# Fitting a helical minibinder to a response regulator domain

This site posed a problem of mixed chemistry. Greasy leucine and isoleucine side chains lay among acidic residues, beside a loop with exposed backbone. A binder had to cover the nonpolar surface without stranding the polar groups around it. The target was a response regulatory domain-containing protein from unclassified Betaproteobacteria, and the binder had 87 residues.

Target sequence: MATNILVVDDNPDLGLTLKLALELEGYAAEIATTGTEALARQRQNPAHVVITDIFMPDSDGFELIGTVKREFPATRIIVMSGGGQKLKRDYLSSAELMGVDATLQKPFEIGDLLKVLKSF

Starting binder: MSPEEARRALATPENVEKLRGIVQRLIAILNSPDSPISASTITQANLAIAALERAEPFPPEARRELRRLLRELERLRRERRRARARQ

Computed backbone of the complex, before any changes:
């Protein structure tokens, strides 16, 4: 049975690319472009792994992380960071304190993601 | 899952064409002199090219060319970031 993954990112091309790349590696993957959509999908069909960006327009990525951790404690969370400014580093440190299972710094390659997924 | 099994399961012509379209949009960004190239852009390129290679294995020359394009994206991202920071 394939591990099912929920990819959460406001960039639809990146989300589609992640979905296709993960499916070629044998995972089942779905996409959400907002935190609200992600929670709705997670509640309907809980994923084994949620891969999410922290910084999304119209959504608080930390609120998504907190809710998934509370309602779905078995779900693993990977946070993607867009990199860049010192403020973004402060938020990634906060995600680590919330106990997310891994972080990936953009830009990353499929091998980086697979290493994390295989570690679970 | 073996690389061949993954390739067979998901290498539909539709999925391959979607990945090619994503790469073409990324090339268009390279050719636009004022477009910023973000970390998400580079990640998208890395993932799409790797996925295409899994779905349609390239001859060695084509593989080298795609890796060269990835390095060019990274180089141009650094150059364009430096140019904007100086403005």

The binder's first helix lay against target E23 and L24, and its second ran past L16 and L20 to D13. Its third stretched from the target's K106–I110 segment across L14 and L18 to E25.

Every structure here, and every gain, loss or tie, was computed rather than measured. Each mutant was built on and compared with the template, the highest-ranked design at that point.

## 1. K18R+R20I+A39E+Q44F

K18R+R20I+A39E+Q44F lowered predicted affinity. Binder K18 had rested on target L16, whereas arginine only grazed it. E39 added target P107 to its K106 contact, F44 exchanged L14 for T17, and position 20 stayed outside the interface. Binder N15 also lost target L20. No single replacement could be blamed, and the starting design remained the template.

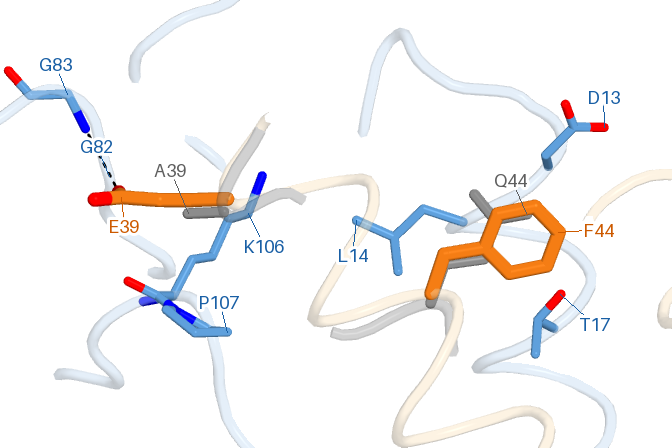
Q44F and A39E near target D13, L14, T17, K106 and P107, with old side chains gray, new ones orange and target residues blue. Throughout, dashed lines are the polar contacts of just the one model drawn; the description keeps to bonds found in a majority of the models.

## 2. R25L+I42M

With R25L+I42M, the modelled interaction got weaker. Binder R25, on the second helix, had formed a salt bridge with target D13, which leucine could not replace and scarcely reached. M42 lay against target P107 as isoleucine had, so the lost charge pair was the likelier cause.

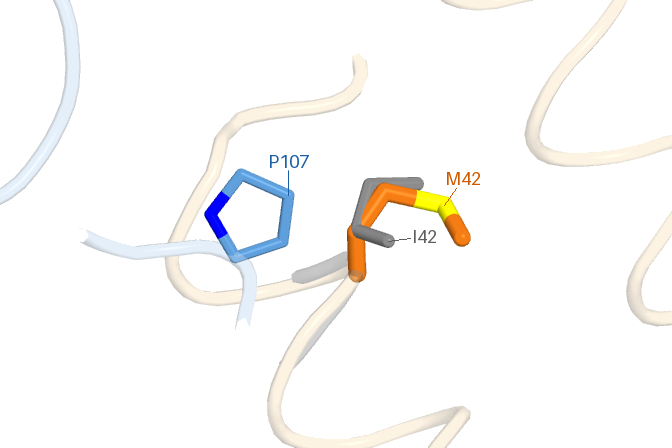
I42M beside target P107.

## 3. M1Y+L47Y

M1Y+L47Y was a far poorer predicted binder and could not be placed reliably on the target. Binder M1 had made no lasting contact, but L47, on the third helix, had nestled among target L18, F108 and I110. Tyrosine's rigid ring and polar hydroxyl may have fitted that nonpolar patch badly.

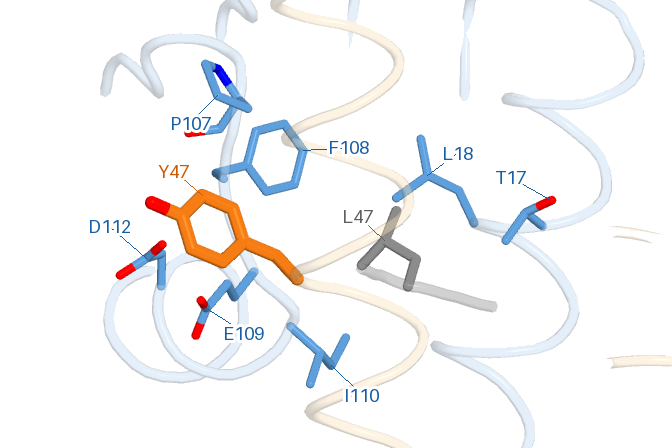
L47Y laid onto the earlier design's pose, near target L18, F108 and I110.

## 4. S40M+N46F

S40M+N46F sent predicted affinity down sharply, leaving the binding mode uncertain. In the template, binder S40 had hydrogen-bonded to target K106, and N46 to the backbone of F108. Neither new side chain could be expected to reproduce those bonds, and both were bulkier, so either might have dislodged the third helix.

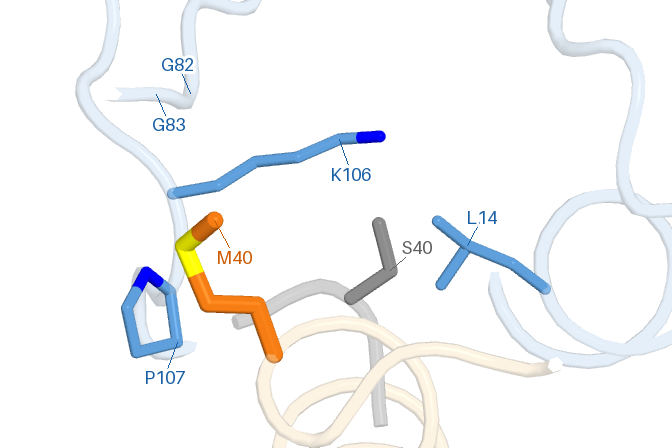
S40M near target G82, K106 and P107.

## 5. E5A+I37Q+Q44F+A55I

E5A+I37Q+Q44F+A55I strengthened the modelled interaction and became the template. Only position 44 touched the target directly, where phenylalanine kept glutamine's contacts with D13 and L14 and added T17. Elsewhere, binder P3 met target E25, R7 bonded to the L24 backbone and A50 reached I110, while N15 and L19 left L20. Q44F had also appeared in mutant 1, so the ring alone did not guarantee a gain.

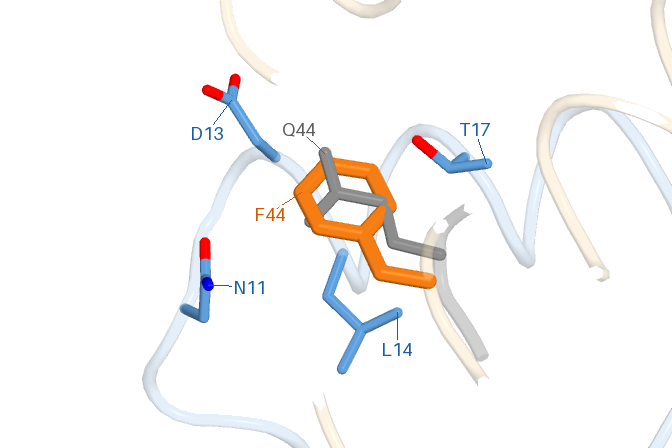
Q44F among target N11, D13, L14 and T17.

## 6. R7Y+A48Q

R7Y+A48Q was much inferior by the score, with no dependable docking arrangement. Binder R7 had leaned on target L24 and hydrogen-bonded to its backbone, a job suited to a long, flexible donor. A48 had just brushed target T17, and glutamine may have been too large there. The two effects could not be separated.

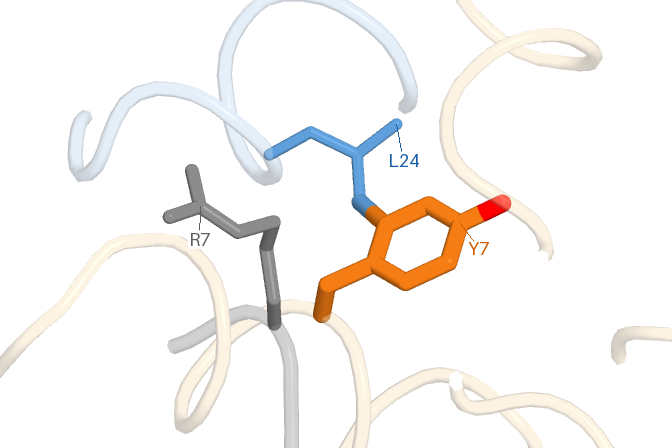
R7Y beside target L24.

## 7. N46L+A50N

Predicted affinity for N46L+A50N fell steeply. Leucine kept binder position 46 against target E109 but, lacking the amide, lost the hydrogen bond to the F108 backbone. Polar N50 hardly met target I110, which alanine had covered. Both changes plausibly spoiled the local chemical match, and the first helix also lost its P3 contact and R7 hydrogen bond.

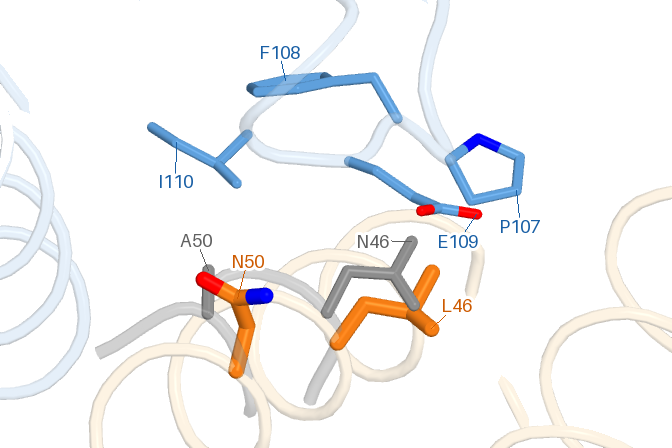
N46L and A50N along target F108, E109 and I110.

## 8. L47E+A51E

For L47E+A51E, the modelled interaction became much weaker, and no trustworthy pose emerged. Binder L47 had covered target L18 and I110, and A51 had sat against A21. Burying carboxylates there would probably cost their hydration, and the nearby target E25 and E109 could add repulsion.

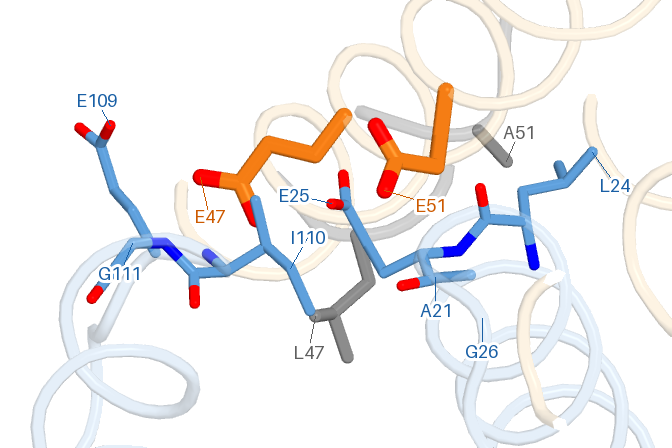
L47E and A51E laid onto the earlier design's pose, near target A21, E25, E109 and I110.

## 9. L47W+A50S

L47W+A50S was a poorer predicted binder. Tryptophan kept target L18 and I110 and extended to L14, M80 and F108, while S50 stayed on I110. However, binder A51 left target A21 and R7 lost its backbone bond, although R54 and I55 made new contacts with L24. The large ring may have shifted the helix, so that wider contact did not mean a closer fit.

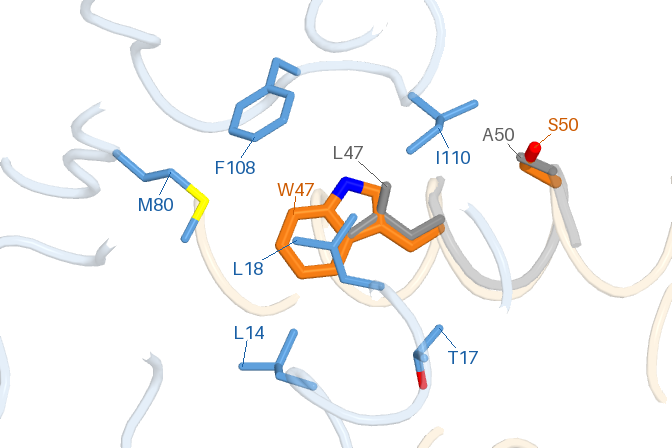
L47W and A50S among target L14, L18, M80, F108 and I110.

## 10. L10K+R25E+A39L+R84I

L10K+R25E+A39L+R84I caused a large fall in predicted affinity. Binder E25 lost arginine's salt bridge and no longer engaged target D13, as expected of like charges. K10 bonded to the target L24 backbone, but binder R7 left that residue. L39 kept target K106 and P107, while I84 gave up a faint touch on P107. The charge reversal was the clearest suspect, though it was not isolated.

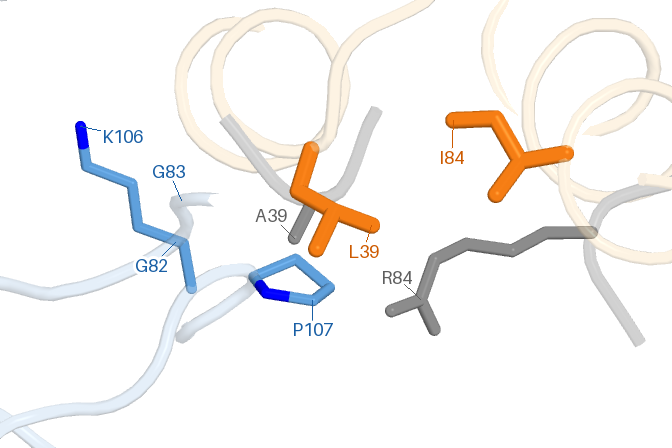
A39L and R84I near target K106 and P107.

## 11. P3R+S32D

P3R+S32D raised predicted affinity and was carried forward as the template. Near the binder's amino terminus, proline had simply rested against target E25, whereas arginine formed a salt bridge with it. D32, like serine, stayed clear of the target. The new charge pair probably helped, even though binder R7 lost its backbone bond and A51 left target A21.

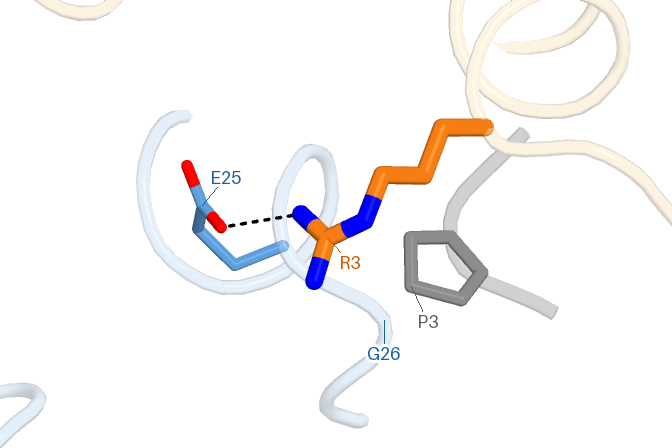
P3R beside target E25 and G26.

## 12. R25L+R84E

R25L+R84E was far inferior by the score. As in mutant 2, leucine removed the salt bridge to target D13 and made only glancing contact. Binder E84 lost arginine's marginal touch on target P107 and reversed a charge near an acidic surface, which may have added to the cost.

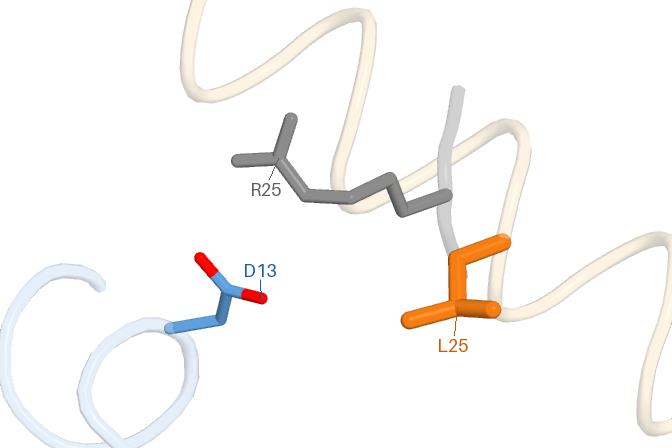
R25L opposite target D13.

## 13. L10R+F44L

L10R+F44L left predicted affinity about the same, and the template was kept. Binder R10 preserved leucine's contacts with target E23 and L24 and added a hydrogen bond to the E23 backbone. L44 retained target D13 and L14 and also touched T17. Unless opposing effects cancelled, position 44 did not need an aromatic ring.

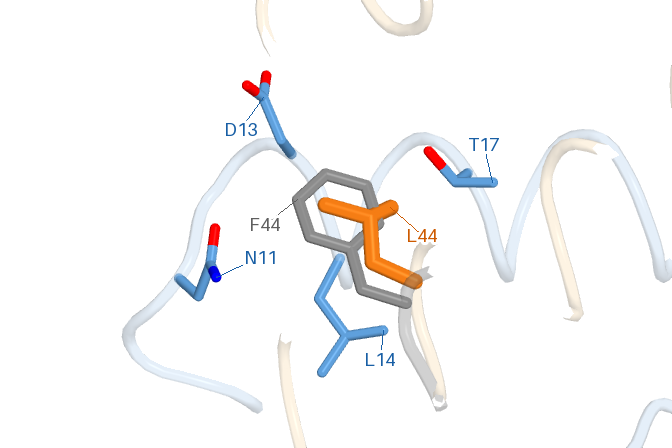
F44L among target N11, D13, L14 and T17.

## 14. I42D+E56R

With I42D+E56R, the modelled interaction got stronger, and this mutant became the template. Binder D42 lay against target P107 just as isoleucine had, and R56 made no persistent contact. The visible change was remote, as binder R7 regained its bond to the target L24 backbone and formed a salt bridge with E25. The contacts did not reveal which replacement was responsible.

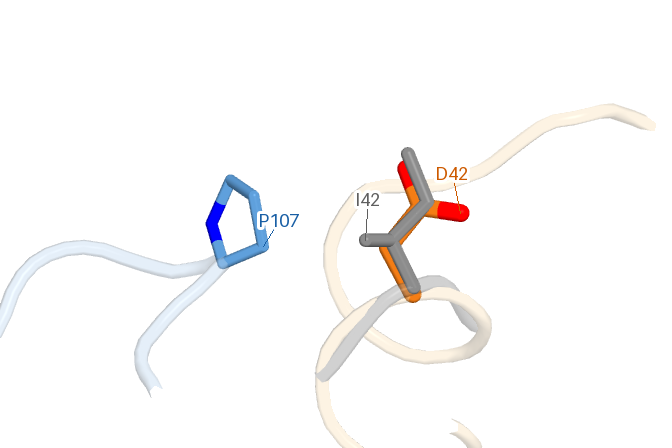
I42D beside target P107.

## 15. F44Q+A45I

F44Q+A45I was roughly level by the score and was not adopted. Glutamine, restored at binder position 44, touched target D13, L14 and T17 as the ring had, and hydrogen-bonded to T17. I45 stayed out of the interface. Binder I22 gained target T17 and L20, perhaps offsetting the loss of the R3 salt bridge and of R7's hold on L24.

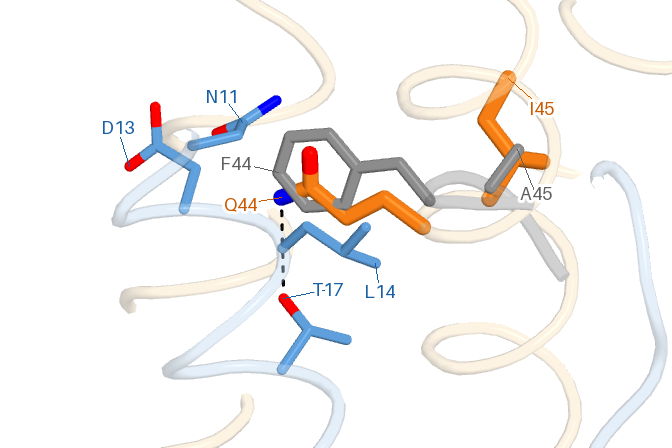
F44Q and A45I near target D13, L14 and T17.

## 16. A6D+L19Q

A6D+L19Q was a much poorer predicted binder. Binder A6 had skimmed target E23, L24 and G26, but aspartate made no stable contact, possibly repelled by the neighbouring glutamates. Q19 still met target L20, now offering a polar amide to a nonpolar partner. Binder R7 lost both its backbone bond and its salt bridge, and I22 left target L16.

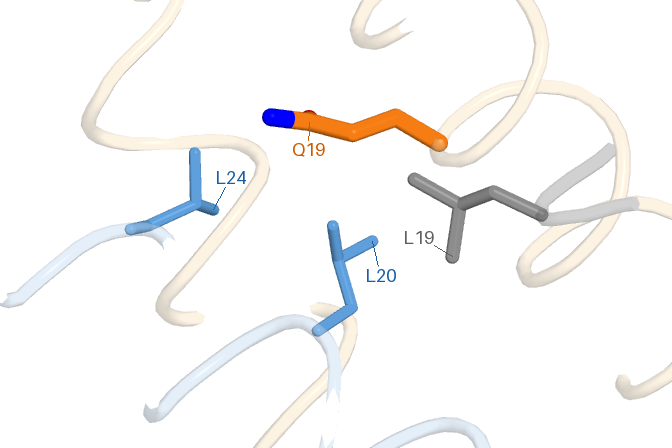
L19Q near target L20 and L24.

## 17. L10F+L19M+A39Q+F44V

L10F+L19M+A39Q+F44V reduced predicted affinity and was set aside. Binder F10 traded target E23 for L20, M19 stayed on L20, Q39 added G82 and P107, and the shorter V44 lost D13. R7's backbone bond and A50's contact with target I110 also disappeared. With gains and losses so scattered, no single cause stood out.

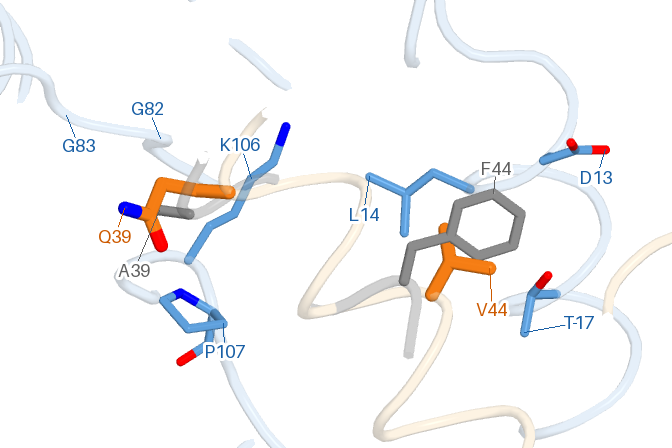
A39Q and F44V near target L14, T17, G82, K106 and P107.

## What the target wanted

Mutant 14 was the best design overall, far superior to the start by the score and with a confidently modelled interface. It carried P3R+E5A+S32D+I37Q+I42D+Q44F+A55I+E56R.

Final binder: MSREAARRALATPENVEKLRGIVQRLIAILNDPDSPQSASTDTFANLAIAALERIRPFPPEARRELRRLLRELERLRRERRRARARQ

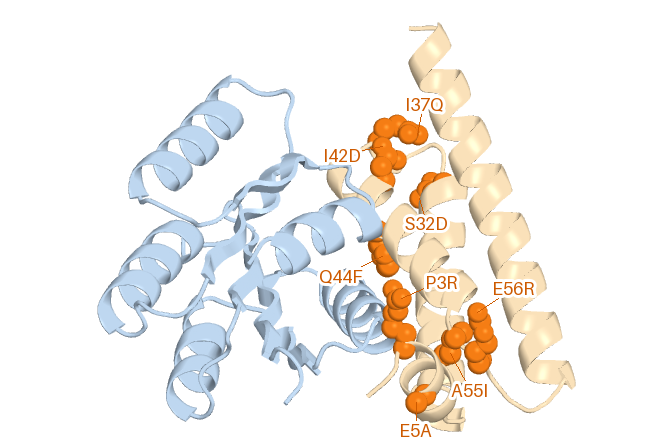
The final complex, with the target pale blue, the binder pale orange and side chains that differ from the start as orange spheres.

The predictions favored a nonpolar center bordered by positive charges. Binder L47 suited target L18 and I110, with small A50 beside it, while L10, L19 and I22 covered target L24, L20 and L16. Around them, binder R25 paired with target D13, R3, R7 and R54 with E25, and R81 with E109. Compact polar side chains held the target loop, with T43 and N46 bonding to the F108 backbone and S40 to K106.

Position 44 appeared permissive, accepting phenylalanine, leucine or glutamine, and position 42 kept its contact whether nonpolar or acidic. Because replacements always came in groups, these preferences remained inferences. The predictions argued against removing R25, replacing the hydrogen-bonding groups at 40 and 46 with nonpolar ones, putting large rings at 47, or introducing acids at 6, 47 and 51, close to the target's nonpolar patch and its glutamates.